# An antibody against a DUF4939 domain: helix face and flanking loops

A cysteine in a short loop between two helices is the landmark of this site on a DUF4939 domain-containing protein from Pseudocrenilabrinae. Around it lie small and aliphatic side chains, two glutamines, a glutamate and an arginine.

Target: KDKRNLVISGSAPPVSPTPASTEPPERSLPAPEPFSGEFDKCGGFLTQITLQFCQLQRTYETDGAKIAFMVQLLCGQALNWAQAVLRTAPDISYEDFLTKFKSSSSWEETQIP

Starting antibody Fv: VH: EVQLVQSGPELKKPGASVKVSCKASGYTFTSYYMNWVRQAPGQGLEWMGWIDAGTGKPTYADDFKGRFVFSLDTSVSTAYLQISSLKAEDTAVYYCERFPPTDNWGQGTLVTVSS VL: DIQVTQSPSSLSASVGDRVTITCITSTDATYFLNWYQQKPGKVPKLLISGASFLQPGVPSRFSGSGSGTDFTLTISSLQPEDVATYYCLQNVDNVATFGQGTKVEIK

Every structure here, and every gain, loss or lack of change, is estimated by computation rather than measured. Numbering runs sequentially along each chain. Antibody residues are labelled heavy-chain or light-chain, and all others belong to the target. Each mutant is compared with the parent, the best design so far, and its mutations are kept only if it improves on it.

## The heavy-chain loops and their light-chain neighbours

The first mutant combines heavy-chain S31Y, Y33F and F99V with light-chain Y31F. Heavy-chain Ser31 hydrogen-bonds to Glu33, heavy-chain Tyr33 rests on Cys75 and bonds to the Gly76 backbone, and heavy-chain Phe99 grazes Leu74, Cys75 and Leu79. Light-chain Tyr31 covers Gly64, Ile67, Ala68 and Leu86. The modelled interface deteriorates sharply. No reliable pose emerges, so lost hydroxyls and altered bulk cannot be weighed separately.

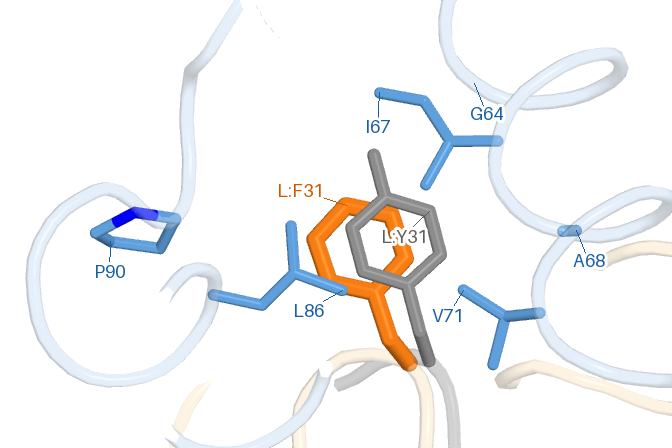
Light-chain Y31F, overlaid on the parent's pose near Ile67, Ala68 and Leu86, with the old side chain gray, the new one orange and target residues blue. In every panel, a dashed line is a polar contact in that particular model; the text goes by what most predictions agree on, which may be fewer bonds.

Heavy-chain T28W and S31M replace two hydrogen-bond partners of Glu33. They accompany light-chain N91T, where the backbone bonds to Gln83, and N94Y, at a residue brushing Asn80 and Gln83. The predicted loss is large, again without a dependable pose. Exchanging small hydroxyl-bearing residues for bulky hydrophobic ones beside a carboxylate may contribute.

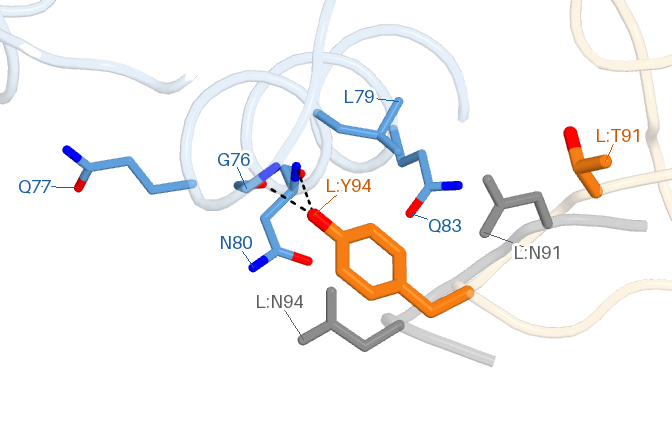
Light-chain N94Y and N91T beside Leu79, Asn80 and Gln83.

In CDR-H3, heavy-chain P101G alters a proline that only skims Gln72, and D103N a residue without steady target contact. The modelled interface improves, and this mutant becomes the parent. Heavy-chain Gly101 forms a backbone-to-backbone hydrogen bond with Gln72, while heavy-chain Pro100 gains Cys75. Glycine offers flexibility and the amide hydrogen that proline lacks, a plausible explanation, although the second mutation could act indirectly.

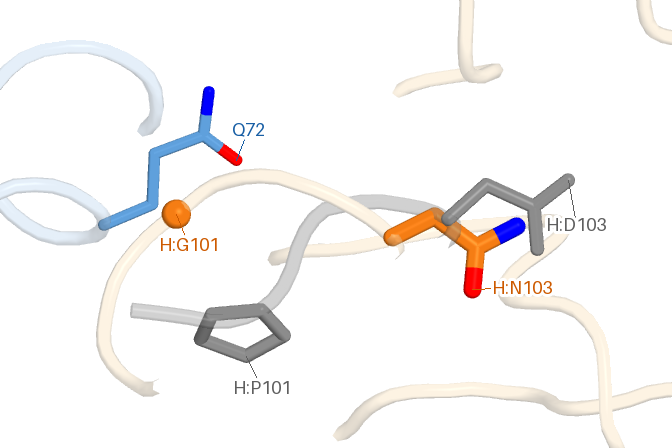
Heavy-chain P101G and D103N, shown with Gln72.

Next come heavy-chain P100E, at the proline lying against Pro34, Leu73 and Cys75, and light-chain D93E, at an aspartate that salt-bridges Arg87 and bonds through its backbone to Gln83. The pair is expected to hurt. In a shifted pose, heavy-chain Glu100 loses Leu73 and light-chain Glu93 keeps neither polar link. A carboxylate probably suits the nonpolar patch around Cys75 poorly.

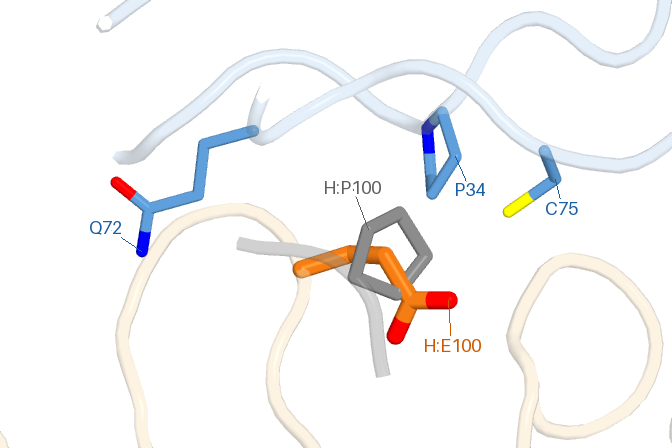
Heavy-chain P100E among Pro34, Gln72 and Cys75, with the parent overlaid on the new pose.

## The light chain along the helices

Light-chain F53Y adds a hydroxyl to the ring lying on Gly64, Ala65 and Ala68. With it come light-chain N94D, at a faint contact with Asn80, and heavy-chain A53T, which has no steady partner. The result is a predicted loss. Light-chain Tyr53 adds hydrogen bonds to the Gly64 and Ala65 backbone, but the pose moves and heavy-chain Thr28 releases Glu33. A local gain may be outweighed elsewhere.

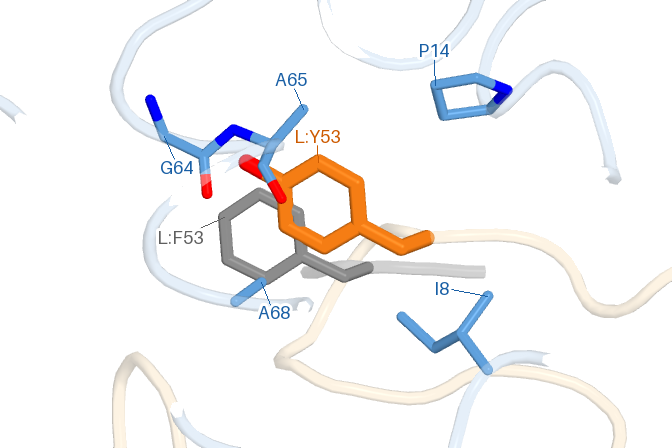
Light-chain F53Y over Gly64, Ala65 and Ala68.

Light-chain V92H and N94Y enlarge two marginal residues, the first near Gln83 and Arg87, the second near Asn80. The modelled interface deteriorates. Both rings find packing, but as the antibody shifts, light-chain Tyr31 trades Ala68 for Pro90, light-chain Phe32 leaves Leu79, and light-chain Asp93 loses its bond to Gln83. Bulk at the rim seems to displace established contacts.

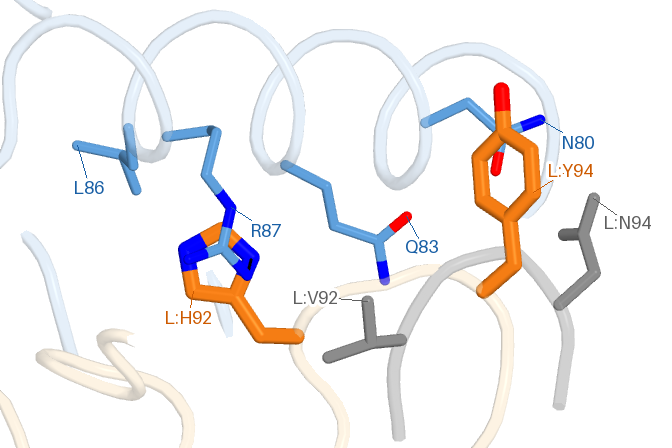
Light-chain V92H and N94Y with Asn80, Gln83 and Arg87.

Heavy-chain S31L removes a hydroxyl bonded to Glu33, while light-chain F53I replaces the ring on Gly64, Ala65 and Ala68. A loss is predicted. The isoleucine reaches Tyr60 and Phe69 but leaves Gly64, and the leucine merely leans on Glu33. The bonds from heavy-chain Thr28 and Gly101 also disappear, suggesting that the added nonpolar contact does not repay the polar losses.

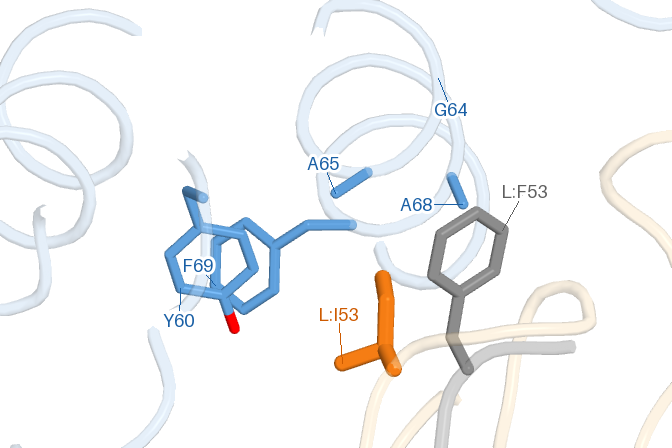
Light-chain F53I among Tyr60, Ala65, Ala68 and Phe69.

Heavy-chain Y32S, light-chain F32M and light-chain F53S replace three rings, which respectively cover Pro34; Val71, Leu79, Gln83 and Leu86; and Gly64, Ala65 and Ala68. Light-chain S49N changes a framework residue bonded to Gln72. Together they are expected to hurt badly. The pose shifts, both serines barely reach the target, and the methionine retains only Gln83 and Leu86. The asparagine's new bond to the Ala68 backbone apparently cannot replace so much aromatic surface.

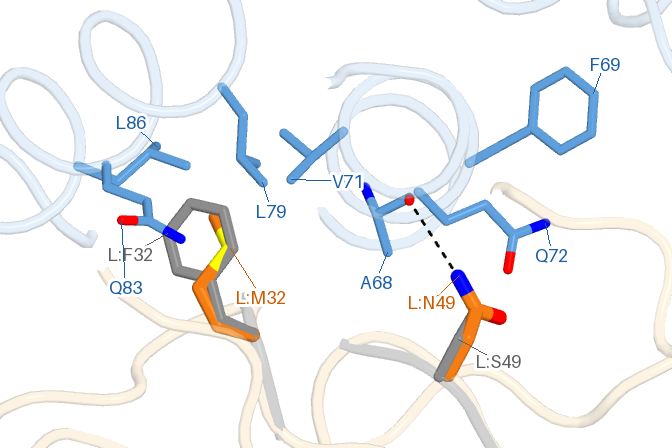
Light-chain F32M and S49N near Ala68, Val71, Gln72 and Leu86, with the parent overlaid on the new pose.

Light-chain S49T, F53P and D93G alter, in turn, the Gln72 hydrogen-bond partner, the ring on Gly64, Ala65 and Ala68, and the Arg87 salt bridge. The modelled interface deteriorates greatly. Threonine preserves its bond, but proline loses Gly64, glycine cannot pair with Arg87, and heavy-chain Gly101 parts from Gln72 in a shifted pose. The smaller side chains may leave the light chain poorly seated.

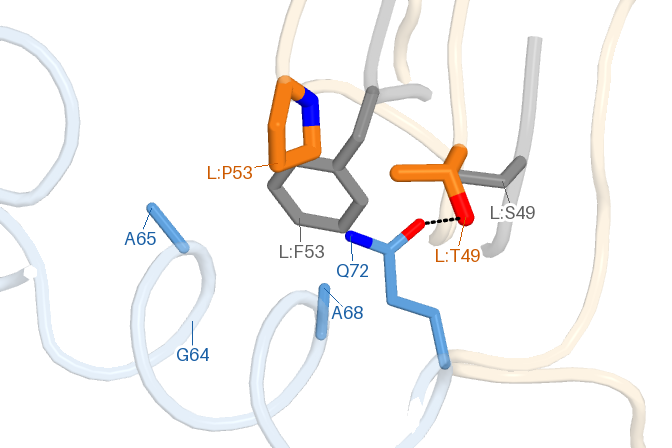
Light-chain F53P and S49T with Gly64, Ala65, Ala68 and Gln72.

## CDR-L1 and the surrounding loops

Light-chain Y31L and F32A replace adjacent rings that together span the surface from Gly64 to Leu86, while heavy-chain Y32H changes the ring on Pro34. The predicted loss is severe. Histidine keeps Pro34, but the pose moves, leucine holds only Leu86, and alanine scarcely meets Gln83. The stripped light-chain packing is the likeliest cause.

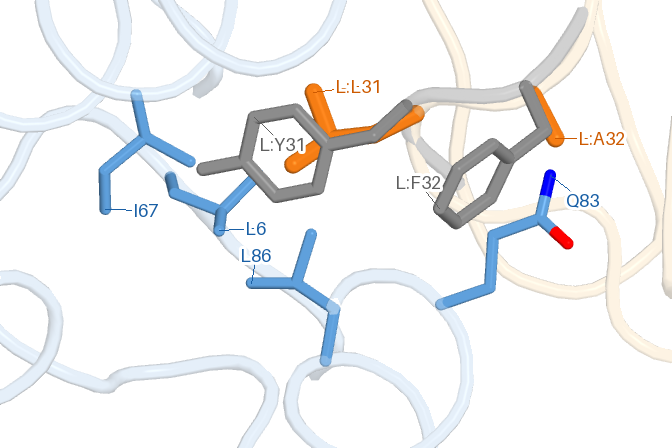
Light-chain Y31L and F32A near Ile67, Gln83 and Leu86, with the parent overlaid on the new pose.

Light-chain Y31W and F32W enlarge the same pair. They come with light-chain D93Q, at the Arg87 salt bridge, and heavy-chain Y33V, at the contact with Cys75 and Gly76. This combination is expected to hurt greatly and yields no trustworthy pose. Tryptophan may be too large here, though the other mutations confound that reading.

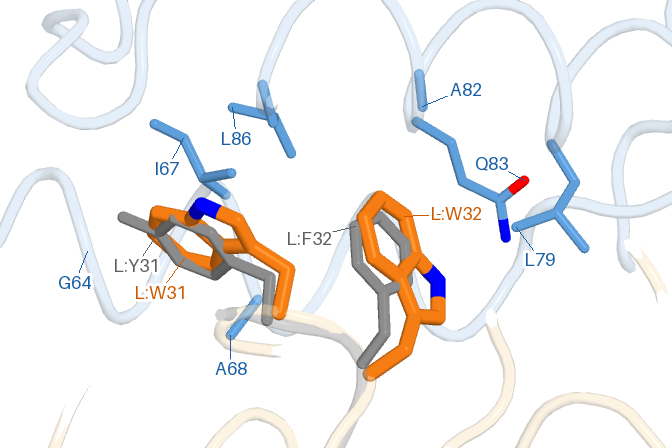
Light-chain Y31W and F32W beside Ile67, Ala68, Leu79 and Leu86.

Heavy-chain S31R and Y32A change the partners of Glu33 and Pro34. Light-chain Y31R puts a charge in place of the ring on Ile67 and Leu86, and light-chain D93P removes the partner of Arg87. The modelled interface deteriorates steeply, leaving no credible pose. Losing aromatic packing in both chains is one possible reason.

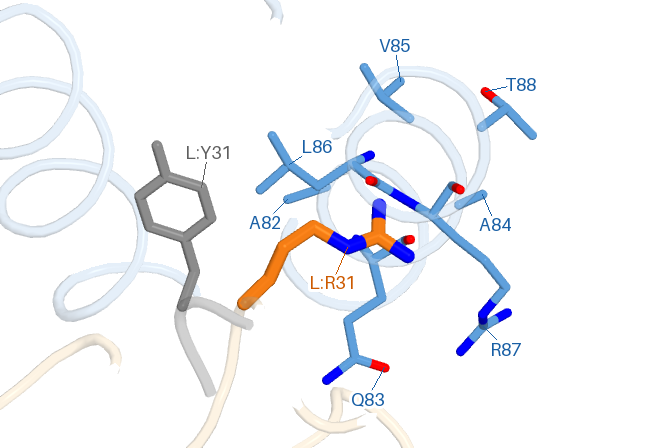
Light-chain Y31R, overlaid on the parent's pose near Gln83, Leu86 and Arg87.

Heavy-chain G101E changes the glycine bonded to Gln72. It joins light-chain F32V, at the ring on Val71, Leu79, Gln83 and Leu86; F53Y, over Gly64, Ala65 and Ala68; and V92I, near Gln83 and Arg87. A large loss is predicted. The tyrosine bonds to the Gly64 backbone, but glutamate and valine make no steady contact, and light-chain Ser49 loses its Gln72 bond as the pose shifts. Those missing contacts probably dominate.

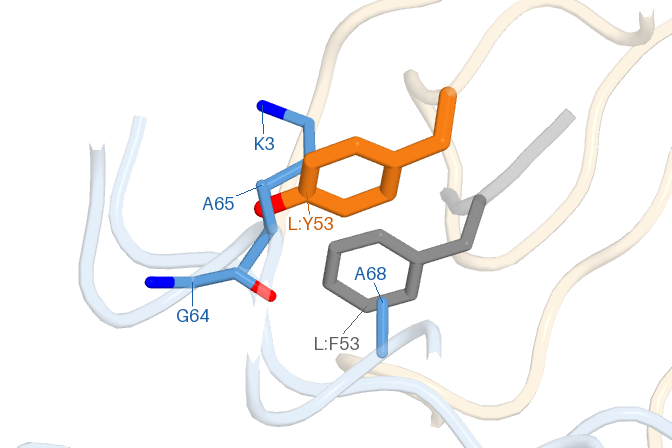
Light-chain F53Y with Gly64, Ala65 and Ala68.

## The edges around Gln72 and Gln83

Light-chain V92A trims a slight contact with Gln83 and Arg87, and D93P replaces the aspartate bonded to both. Light-chain S52R and A96L affect residues without steady partners. The modelled interface improves, and all four pass into the new parent. The pose shifts and proline packs on Gln83, while the salt bridge and the bond from light-chain Ser49 to Gln72 vanish. The contacts do not explain the gain, but the salt bridge appears dispensable.

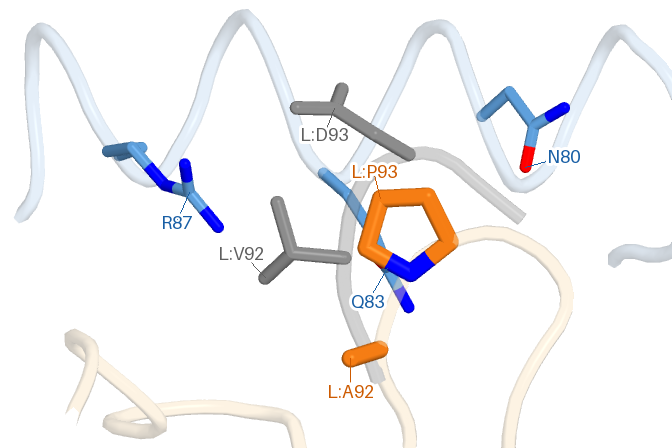
Light-chain D93P and V92A beside Asn80, Gln83 and Arg87.

Heavy-chain Y32I and G101L change the contacts with Pro34 and Gln72. Light-chain S49A alters a serine now only brushing Gln72, and F53I the ring on Gly64, Ala65 and Ala68. These are expected to hurt. The isoleucines pick up Cys75 and Tyr60 and the alanine packs on Gln72, yet the backbone bond to Gln72 and both bonds to Glu33 are lost. Again, extra nonpolar contact seems a poor exchange.

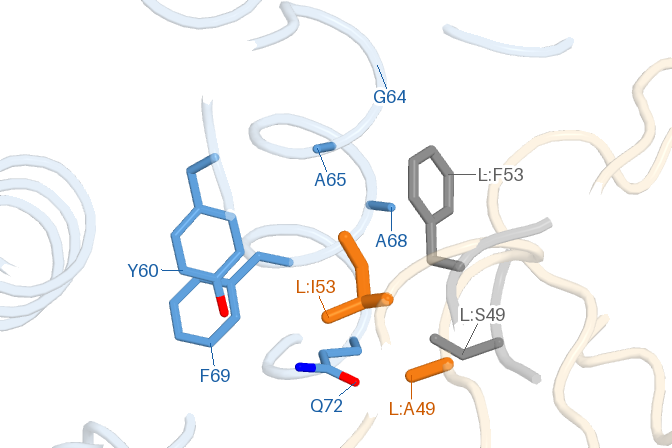
Light-chain F53I and S49A with Tyr60, Ala65, Ala68 and Gln72.

Light-chain F53Y revisits the ring on Gly64, Ala65 and Ala68, alongside Q55D, at a residue without steady contact, and P93D, at the proline on Gln83. The outcome is a predicted gain, giving a new parent. Tyrosine keeps its packing and bonds to the Gly64 and Ala65 backbone, while light-chain Asp55 grazes Ala12 and Pro14. In the shifted pose, light-chain Ser49 regains its Gln72 bond, heavy-chain Tyr33 loses its Gly76 bond, and the salt bridge does not return. The tyrosine may help, but its presence in two earlier losses suggests that context matters.

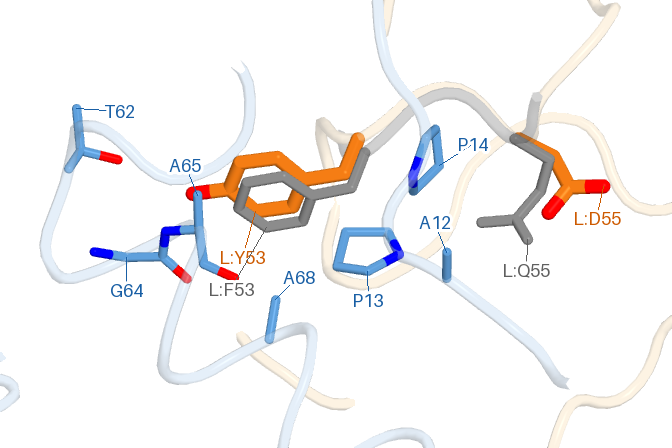
Light-chain F53Y and Q55D with Ala12, Pro14, Gly64 and Ala65.

## The rings on Cys75 and Leu86

Heavy-chain Y33F and light-chain Y31F remove hydroxyls from the ring on Cys75 and the ring on Gly64, Ile67, Ala68 and Leu86. Light-chain F32Y adds one against Val71, Gln83 and Leu86. The modelled interface deteriorates drastically, with no reliable pose. Even hydroxyl placement seems to matter, though the parent's contacts do not show why.

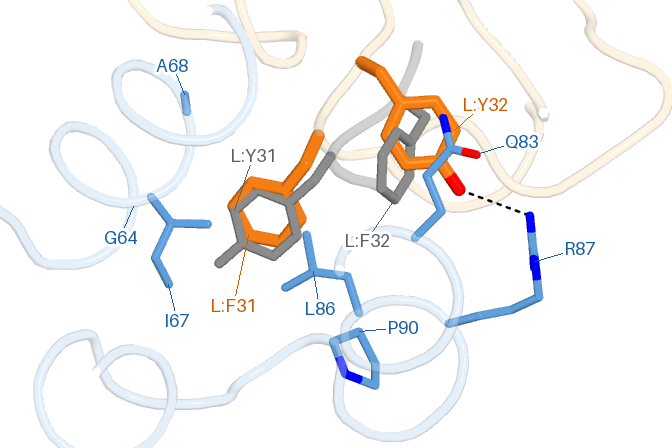
Light-chain Y31F and F32Y near Ile67, Ala68, Gln83 and Leu86.

Heavy-chain F99R replaces a ring on Cys75 and Leu79, and light-chain Y31L the ring spanning Gly64, Ile67, Ala68 and Leu86. The predicted loss is large, and the pose is unresolved. A charge against nonpolar residues and reduced coverage of the helices are both plausible causes.

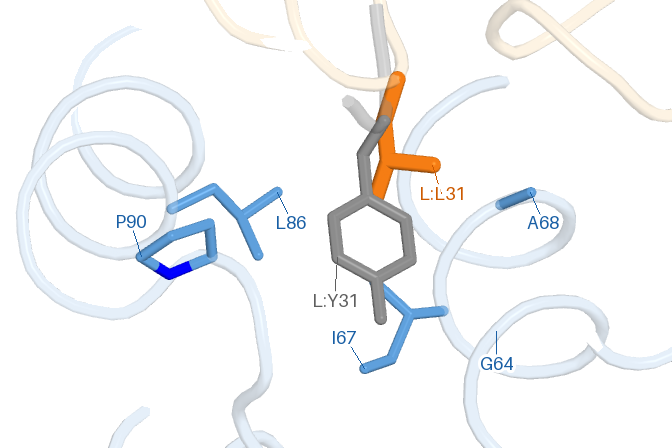
Light-chain Y31L with Gly64, Ile67, Ala68 and Leu86.

## The whole interface

The best design carries heavy-chain P101G and D103N with light-chain S52R, F53Y, Q55D, V92A and A96L; light-chain Asp93 is back to its starting identity. Its interface is confidently modelled and represents a large predicted gain over the start.

Final antibody Fv: VH: EVQLVQSGPELKKPGASVKVSCKASGYTFTSYYMNWVRQAPGQGLEWMGWIDAGTGKPTYADDFKGRFVFSLDTSVSTAYLQISSLKAEDTAVYYCERFPGTNNWGQGTLVTVSS VL: DIQVTQSPSSLSASVGDRVTITCITSTDATYFLNWYQQKPGKVPKLLISGARYLDPGVPSRFSGSGSGTDFTLTISSLQPEDVATYYCLQNADNVLTFGQGTKVEIK

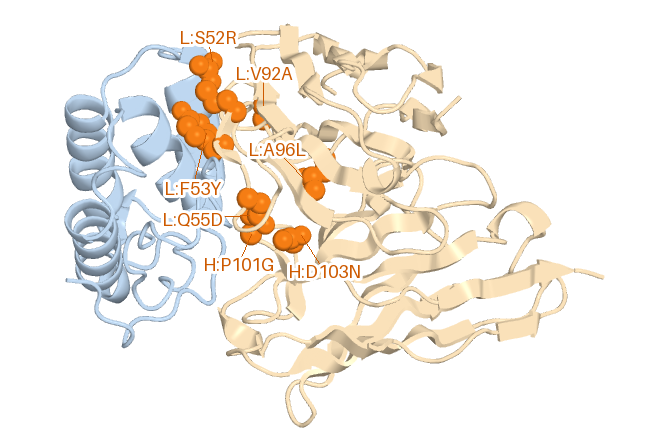
The final complex, with the target pale blue, the antibody pale orange and side chains that differ from the start as orange spheres.

The predictions favor aromatic coverage of the helices: light-chain Tyr31 on Gly64, Ile67, Ala68 and Leu86, and light-chain Phe32 on Val71, Gln83 and Leu86. Every mutant altering either shows a large predicted loss, although neither is ever changed alone. Light-chain Tyr53 can combine packing with bonds to the Gly64 and Ala65 backbone.

Around Pro34 and Cys75, the models favor uncharged rings at heavy-chain Tyr32, Tyr33, Phe99 and Pro100, followed by a flexible heavy-chain Gly101. Small polar residues suit the edges: heavy-chain Thr28 and Ser31 for Glu33, light-chain Ser49 for Gln72, and light-chain Asn94 for Asn80, with the light-chain Asn91 backbone bonded to Gln83. The Arg87 salt bridge appears optional. The predictions argue against resizing the CDR-L1 rings, placing charge on the Cys75 patch, crowding CDR-L3 with new rings, or trading the Glu33 hydrogen bonds for hydrophobic bulk.